User: What chemical problem does this site on a YlbF family regulator from Bacillota pose for a 92-residue minibinder?

Target: MFFEFKEGSFLALIEKAKELGREIKNSSEYQDLKKKEQGLSDDPEAKEILEQVQQVQQQLESAQNMGMQPDQEQINQFNELRQQMHQNDTVSAFAQAQQDLNELMKQVNQAITDGIEEASEDTE

Starting binder: MSKEEEEEEKKVMMKIRRFRLLFYMLQVDLYNVKKDGNNKKEFENIMQNLNQLLQEVKHVYRRAKKKGMSKKLEKQLARIISMIKKLMKEAQ

Here is the predicted structure of the unmutated complex.
Amino acid sequence: MFFEFKEGSFLALIEKAKELGREIKNSSEYQDLKKKEQGLSDDPEAKEILEQVQQVQQQLESAQNMGMQPDQEQINQFNELRQQMHQNDTVSAFAQAQQDLNELMKQVNQAITDGIEEASEDTE
Amino acid sequence: MSKEEEEEEKKVMMKIRRFRLLFYMLQVDLYNVKKDGNNKKEFENIMQNLNQLLQEVKHVYRRAKKKGMSKKLEKQLARIISMIKKLMKEAQ
């Protein structure tokens, strides 16, 4: 009985973790993200936004390597491009899908924590 | 290069595009939150999302190296990793 208890708990934990992974993959949030990710590849306007993002990120990397922070004018330019991303239906749909998945994962992590903290020592 | 290898590299290229967009959104959001300086909860959420993204990029990078993908793709992934790490370090 005694070592069976420990061995069974380890195998059950691994199987439950795999089951959780499959459920996350099957969630509407994960599937929606995969769909919107494909939409980025299919949209020429989103491709143009990506090219601008790459240029800005290259500038930021160069400044970072020199120990410099972006000034207010650069931050305004970053916000203008961020606004273009928001206004593009494909990019905004992708961003929303990622946010939805992030929220799901946050809830999953909280549930795991709750399960640990609600163990037998907490008779409440 | 085989057709299977070309398709695999295409999938990694699509992931790199996703990584760049997500990273850029977080970069701008972080600069804006730091400018305001008062929203600790929003800052912590952005840092959590940056760390989550960093782990995803690292995973793709390690698999790309293991499979011997083009050096161009490995360099792009390595640069994204470096930029995320440096941003998170400087923000702390």
């Amino acid at each position: 009985m005694f070592f069976e208890f420990k061995e069974g708990s380890f195998l059950a934990l691994i199987e439950k973790a795999k089951e959780l992974g499959r459920e996350i993959k099957n969630s509407s949030e994960y599937q929606d993200l995969k769909k919107k990710e494909q939409g980025l590849s299919d949209d020429p306007e989103a491709k143009e936004i990506l090219e601008q993002v790459q240029q800005v990120q290259q500038q930021l990397e160069s400044a970072q390597n020199m120990g410099m922070q972006p000034d207010q004018e650069q931050i305004n330019q970053f916000n203008e491009l961020r606004q273009q991303m928001h206004q593009n239906d494909t990019v905004s749909a992708f961003a929303q899908a990622q946010q939805d998945l992030n929220e799901l994962m946050k809830q999953v992590n909280q549930a795991i924590t709750d399960g640990i903290e609600e163990a037998s020592e907490d008779t409440e | 290069m085989s057709k299977e290898e070309e398709e695999e590299e295409k999938k990694v290229m699509m992931k790199i595009r996703r990584f760049r967009l997500l990273f850029y959104m977080l970069q701008v959001d972080l600069y804006n939150v730091k400018k305001d300086g008062n929203n600790k909860k929003e800052f912590e959420n952005i840092m959590q999302n940056l760390n989550q993204l960093l782990q995803e990029v690292k995973h793709v990078y390690r698999r790309a190296k293991k499979k011997g993908m083009s050096k161009k793709l490995e360099k792009q992934l390595a640069r994204i990793i470096s930029m995320i790490k440096k941003l998170m370090k400087e923000a702390q």

Expert: The target's helices mix hydrophobic side chains with charged groups and amides, so a binder has to cover greasy surface without stranding polar groups away from water. Every structure and outcome here is computed, and none is measured in a lab.

User: In the first trial, is histidine in place of the binder's Lys86 predicted to harm or help the complex? The lysine lies against target Gln64 and hydrogen-bonds to Asn65.

Expert: Neither; it is roughly neutral. Histidine keeps the Gln64 contact but loses the hydrogen bond, while binder Asn45 gains one to target Lys106, perhaps compensating. The parent sequence, meaning the best design so far, stays unchanged.

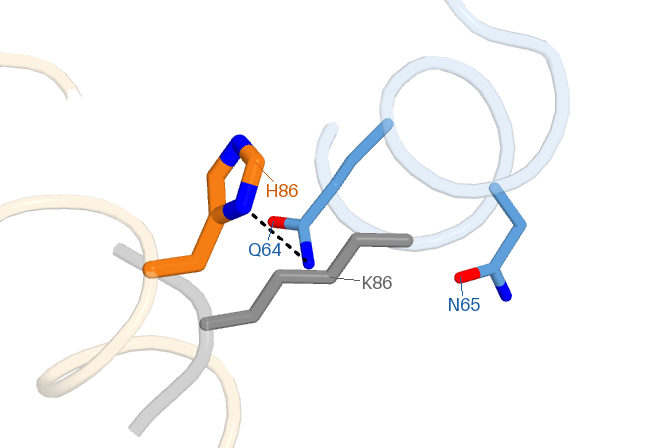
Histidine (orange) in place of binder Lys86 (gray), with target Gln64 and Asn65 (blue). Only one of the repeated predictions is pictured each time, with dashes for its possible hydrogen bonds; some don't hold up in repeat predictions, and the text doesn't count them.

User: Do glycine in place of Val28 and serine in place of Glu56 reduce predicted affinity? Val28, on the binder's first helix, rests against target Phe78, Asn79 and Arg82; Glu56, on the second, has no stable target contact.

Expert: No, they raise it in the prediction, and both enter the parent sequence. Gly28 only grazes target Arg82 and His86, and Ser56 has no steady partner. Binder Asn49 and Gln52 gain hydrogen bonds to target Asn102, while binder Arg20 and Tyr24 lose some contacts. Removing valine's bulk may let the binder settle differently, but neither change is tested alone.

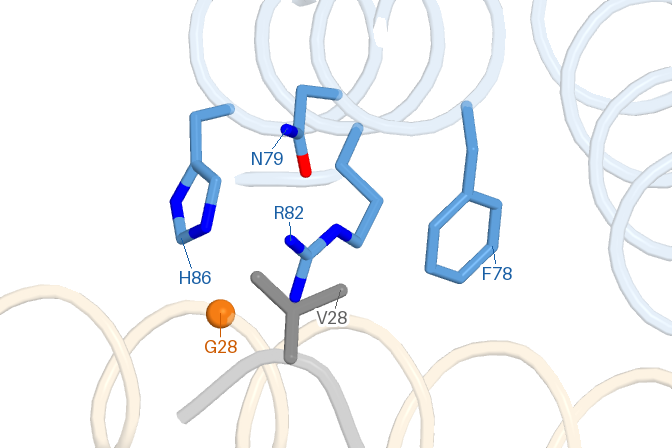
Glycine in place of Val28, with target Phe78, Asn79, Arg82 and His86.

User: Is modelled complex formation favoured or disfavoured by glutamate in place of Asp29, which now just brushes target His86 and Gln99?

Expert: Neither; it is essentially unaffected, and aspartate stays. Glutamate skims the same residues, so its extra reach apparently finds nothing useful.

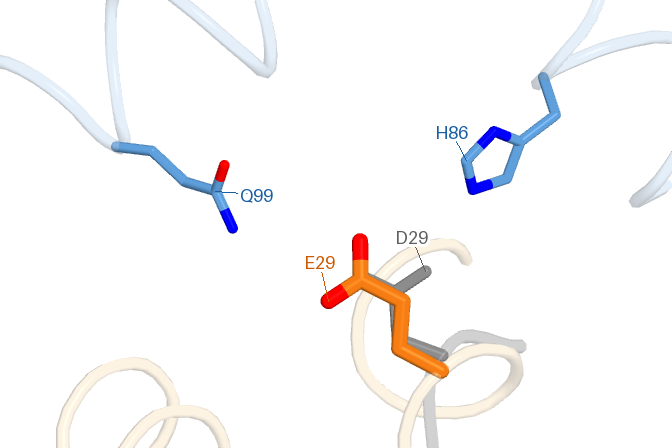
Glutamate in place of Asp29, with target His86 and Gln99.

User: Met83, on the binder's third helix, has no lasting target contact in the parent sequence. Is arginine in place of Met83 expected to be harmful or helpful?

Expert: Helpful, and it is carried forward. Arginine forms a salt bridge with target Glu61. Its length and positive charge probably put an idle position to work.

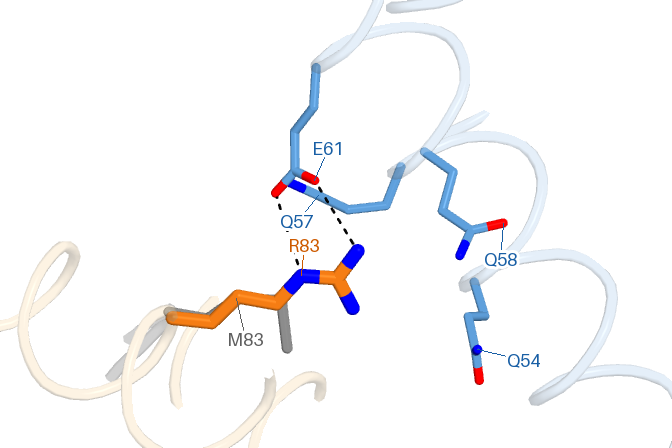
Arginine in place of Met83, with target Gln54, Gln57, Gln58 and Glu61.

User: Do glutamate in place of Gly28 and serine in place of Asn49 reduce computed affinity? Gly28 lightly touches target Arg82 and His86, and Asn49 hydrogen-bonds to target Asn102.

Expert: Yes, computed affinity falls sharply, and neither is kept. No reliable binding arrangement emerges, so there are no new contacts to interpret. Glutamate might crowd the interface, or serine might be too short to reach Asn102; this trial cannot separate them.

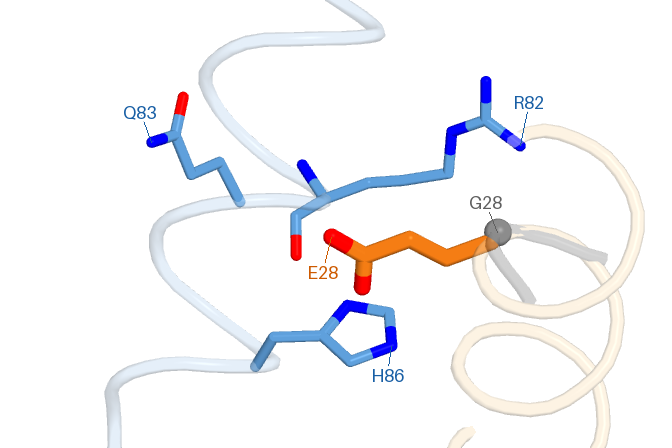
Glutamate in place of Gly28, overlaid on the earlier pose, with target Arg82, Gln83 and His86.

User: Is predicted binding favoured or disfavoured by alanine in place of Leu22, which sits against target Phe94, Ala95 and Gln98?

Expert: Strongly disfavoured, so leucine stays. The binder can no longer be placed with confidence. Alanine suits a helix well, so the likelier problem is that its methyl group cannot cover this largely nonpolar patch.

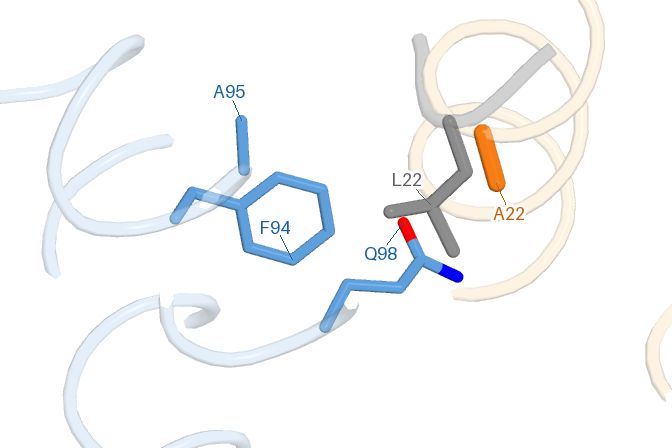
Alanine in place of Leu22, with target Phe94, Ala95 and Gln98.

User: Binder Leu21 nestles among target Leu40, Leu50, Val91 and Phe94. Is asparagine in place of Leu21 harmful or helpful to the modelled complex?

Expert: Very harmful, and it is dropped. The binding geometry becomes uncertain. Asparagine is near leucine in size, but its amide would presumably shed water among side chains that offer no hydrogen bonds in return.

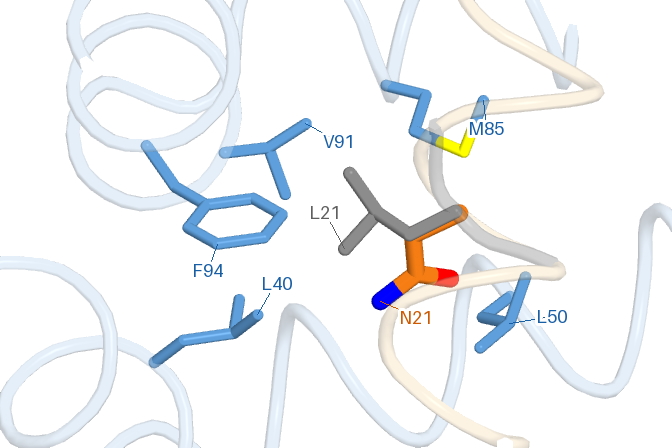
Asparagine in place of Leu21, overlaid on the earlier pose, with target Leu40, Leu50, Met85, Val91 and Phe94.

User: Do methionine in place of Gln52 and proline in place of Arg83 reduce expected affinity? Gln52 leans on target Asn102, and Arg83 pairs with target Glu61.

Expert: No, the prediction is about level, and the parent sequence stands. Met52 spreads across target Asn102, Met105 and Lys106, Pro83 loses the salt bridge, and contacts shift around binder Leu22 and Tyr24. Better packing at 52 may offset the lost charge pair and proline's strain on a helix.

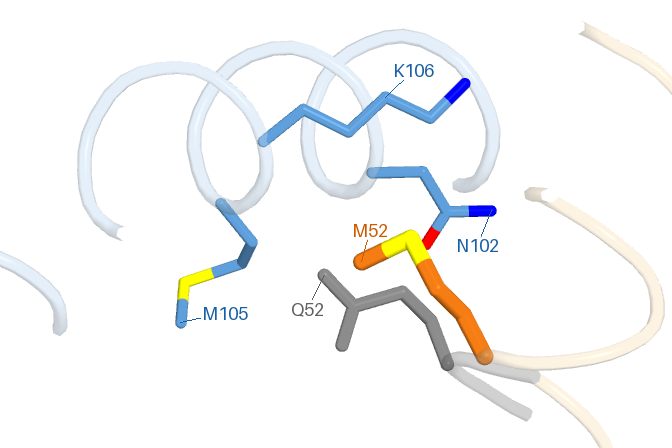
Methionine in place of Gln52, with target Asn102, Met105 and Lys106.

User: Is computed complex formation favoured or disfavoured by serine in place of Gln48 with phenylalanine in place of Gln52? Gln48 touches and hydrogen-bonds to target Lys106, while Gln52 meets target Asn102.

Expert: Favoured, and both join the parent sequence. Ser48 hardly reaches Lys106, but Phe52 covers target Asn102, Met105 and Lys106. The ring plausibly suits the methionine and lysine's hydrocarbon stem, though the gain belongs to the pair of changes.

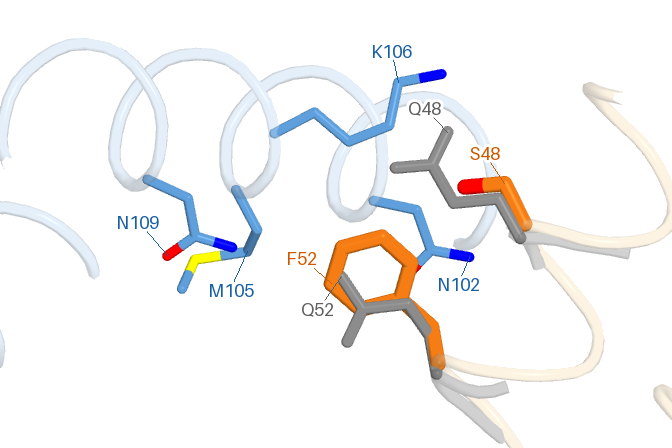
Phenylalanine in place of Gln52 and serine in place of Gln48, with target Asn102, Met105, Lys106 and Asn109.

User: Is leucine in place of Asn49, the hydrogen-bond partner of target Asn102, predicted to be harmful or helpful?

Expert: Severely harmful, so asparagine remains. No dependable complex is modelled. Leucine has similar bulk but cannot form side-chain hydrogen bonds, which suggests that polarity matters here.

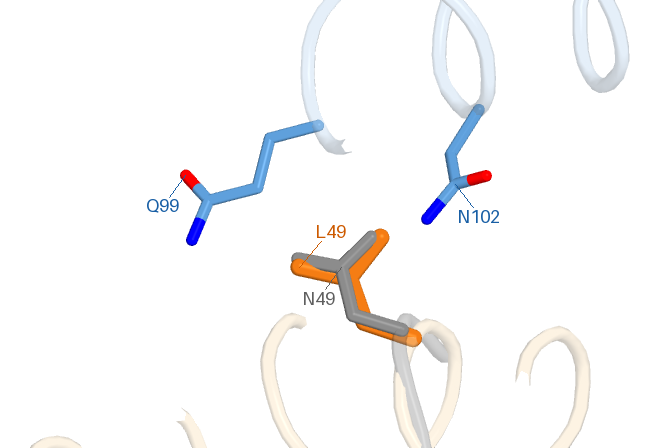
Leucine in place of Asn49, overlaid on the earlier pose, with target Gln99 and Asn102.

User: Does isoleucine in place of Leu21 reduce modelled affinity? The leucine currently contacts target Leu40, Leu50, Met85 and Val91.

Expert: No, modelled affinity rises, and isoleucine is adopted. It keeps Leu40, Leu50 and Met85 and trades Val91 for Phe94, while binder Arg17 gains contact with target Lys47. Branching nearer the backbone may fit this hydrophobic cluster better.

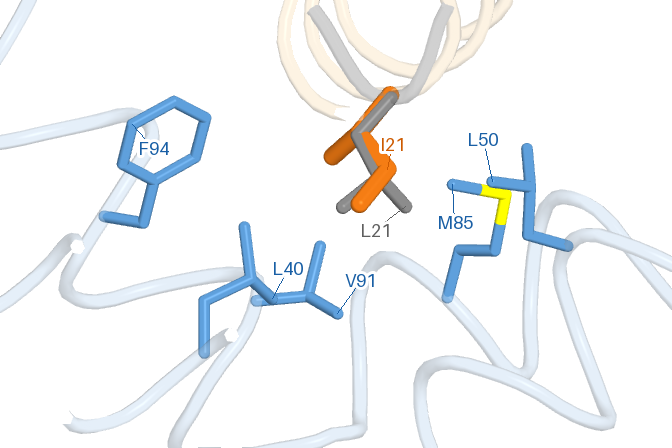
Isoleucine in place of Leu21, with target Leu40, Leu50, Met85, Val91 and Phe94.

User: Is predicted binding favoured or disfavoured by glycine in place of Ile21 with methionine in place of Gln27? Ile21 occupies that cluster; Gln27 lies against target Phe78 and Arg82, hydrogen-bonding to the arginine.

Expert: Heavily disfavoured, and both are discarded. The binder has no trustworthy placement. Glycine probably leaves a cavity and loosens the helix, while methionine gives up the amide that bonds to Arg82. Either or both could be responsible.

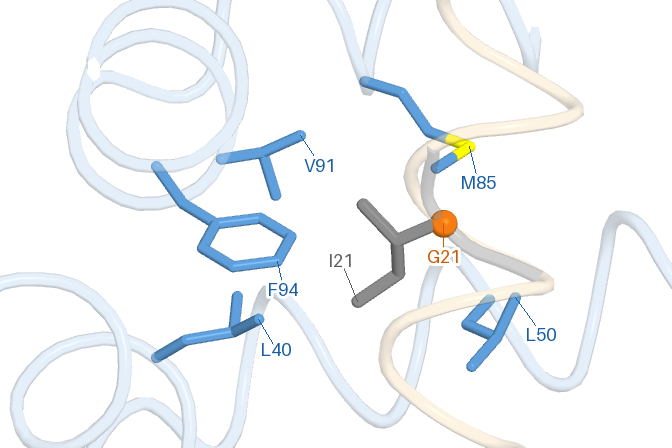
Glycine in place of Ile21, overlaid on the earlier pose, with target Leu40, Leu50, Met85, Val91 and Phe94.

User: In the parent sequence, Ser48 now hydrogen-bonds to target Lys106. Is aspartate in place of Ser48 harmful or helpful to the computed complex?

Expert: Neither; it makes little difference, and serine stays. Aspartate forms a salt bridge with the same lysine. The added attraction may be cancelled by the cost of drawing charges out of water.

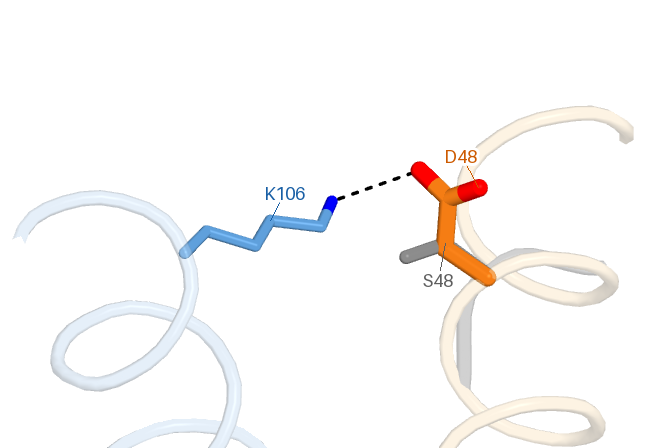
Aspartate in place of Ser48, with target Lys106.

User: Do serine in place of Tyr24 and serine in place of Asn49 reduce predicted affinity? Tyr24 contacts target Leu50, Val53, Gln54, Gln57, Phe78 and Met85 and hydrogen-bonds to Gln57; Asn49 bonds to target Asn102.

Expert: Yes, predicted affinity drops steeply, and the parent sequence is retained. No convincing bound structure results. Losing the broad aromatic surface is a plausible cause, but serine at 49 also appears in an earlier badly faring pair, so the loss cannot be assigned to position 24 alone.

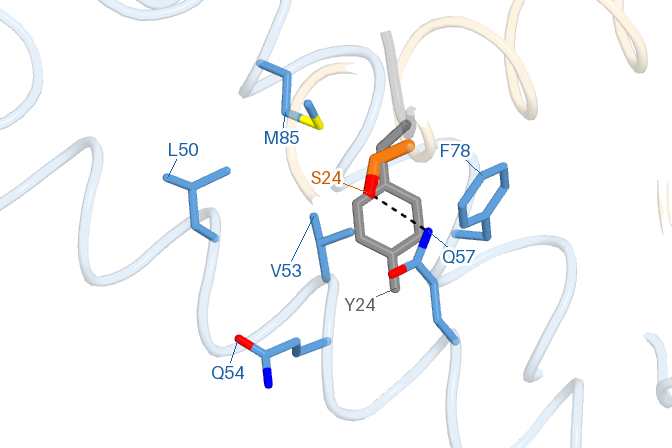
Serine in place of Tyr24, with target Leu50, Val53, Gln54, Gln57, Phe78 and Met85.

User: Is modelled complex formation favoured or disfavoured by leucine in place of Met25 with isoleucine in place of Asp29? Met25 touches target Met85, His86, Val91 and Ala95, with a backbone hydrogen bond to His86; Asp29 also bonds to that histidine.

Expert: Greatly disfavoured, and neither carries forward. The arrangement is too uncertain to show why. Branched leucine may fit less well than flexible methionine, or isoleucine may deprive His86 of a polar partner.

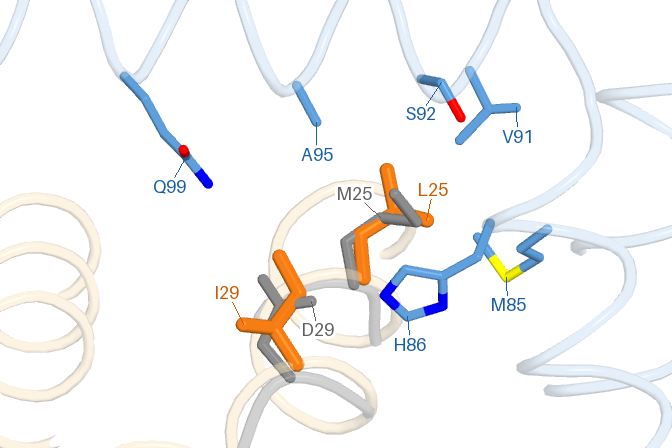
Leucine in place of Met25 and isoleucine in place of Asp29, overlaid on the earlier pose, with target Met85, His86, Val91 and Ala95.

User: Is isoleucine in place of Asn49 expected to harm or help? The asparagine still hydrogen-bonds to target Asn102.

Expert: It does great harm in the prediction and is set aside. No credible placement is found. As with leucine, the likely problem is a hydrocarbon facing an amide that needs a hydrogen-bond partner.

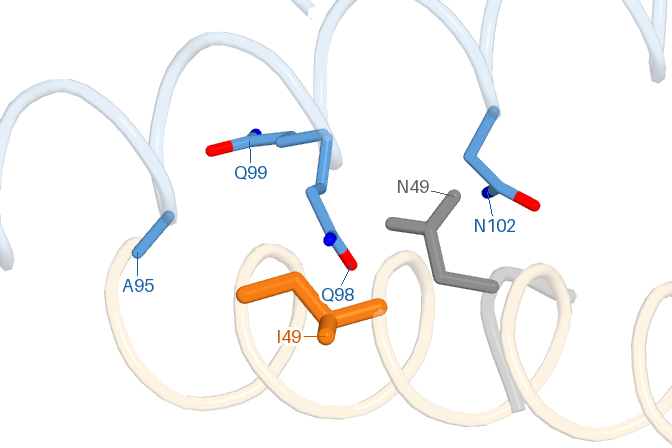
Isoleucine in place of Asn49, with target Ala95, Gln98, Gln99 and Asn102.

User: Does threonine in place of Ile21, which contacts target Leu40, Leu50, Met85 and Phe94, reduce computed affinity?

Expert: No, computed affinity stays about the same, and isoleucine is retained. Threonine loses Leu50 but keeps the others. It shares isoleucine's branching at the beta carbon and offers a methyl group, which may explain why it is tolerated where asparagine, also polar, is not.

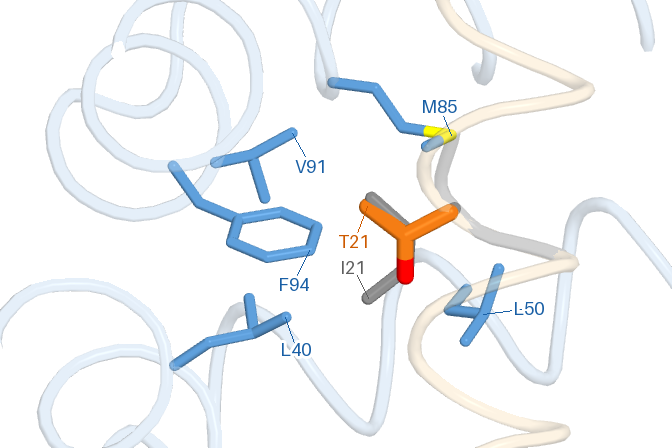
Threonine in place of Ile21, with target Leu40, Leu50, Met85, Val91 and Phe94.

User: Which design is best overall?

Expert: The one carrying Ile21, Gly28, Ser48, Phe52, Ser56 and Arg83. It is predicted to bind far better than the starting design, with a confidently modelled interface.

Its sequence is: MSKEEEEEEKKVMMKIRRFRILFYMLQGDLYNVKKDGNNKKEFENIMSNLNFLLQSVKHVYRRAKKKGMSKKLEKQLARIISRIKKLMKEAQ

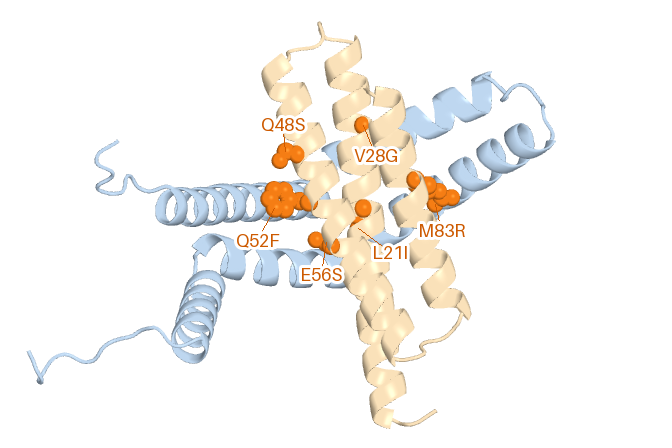
The whole final complex, with the target pale blue, the binder pale orange and side chains that differ from the start as orange spheres.

User: What does this target want from a binder?

Expert: The predictions favour a hydrophobic face on the binder's first helix. Position 21 suits isoleucine, with threonine comparable, against target Leu40, Met85 and Phe94, and position 22 needs more bulk than alanine, as leucine supplies. Binder Tyr24 and Met25 extend that face, flanked by polar Gln27 and Asp29 and a small Gly28, though the evidence for these comes mostly from paired changes.

Around this core, they favour binder Asn49 hydrogen-bonding to target Asn102, binder Arg83 pairing with target Glu61, and binder Phe52, introduced alongside Ser48, lying over target Met105 and Lys106. The single changes tried at binder positions 29, 48 and 86 matter little, even when one adds a salt bridge. The predictions argue most clearly against asparagine at 21, alanine at 22, and leucine or isoleucine at 49.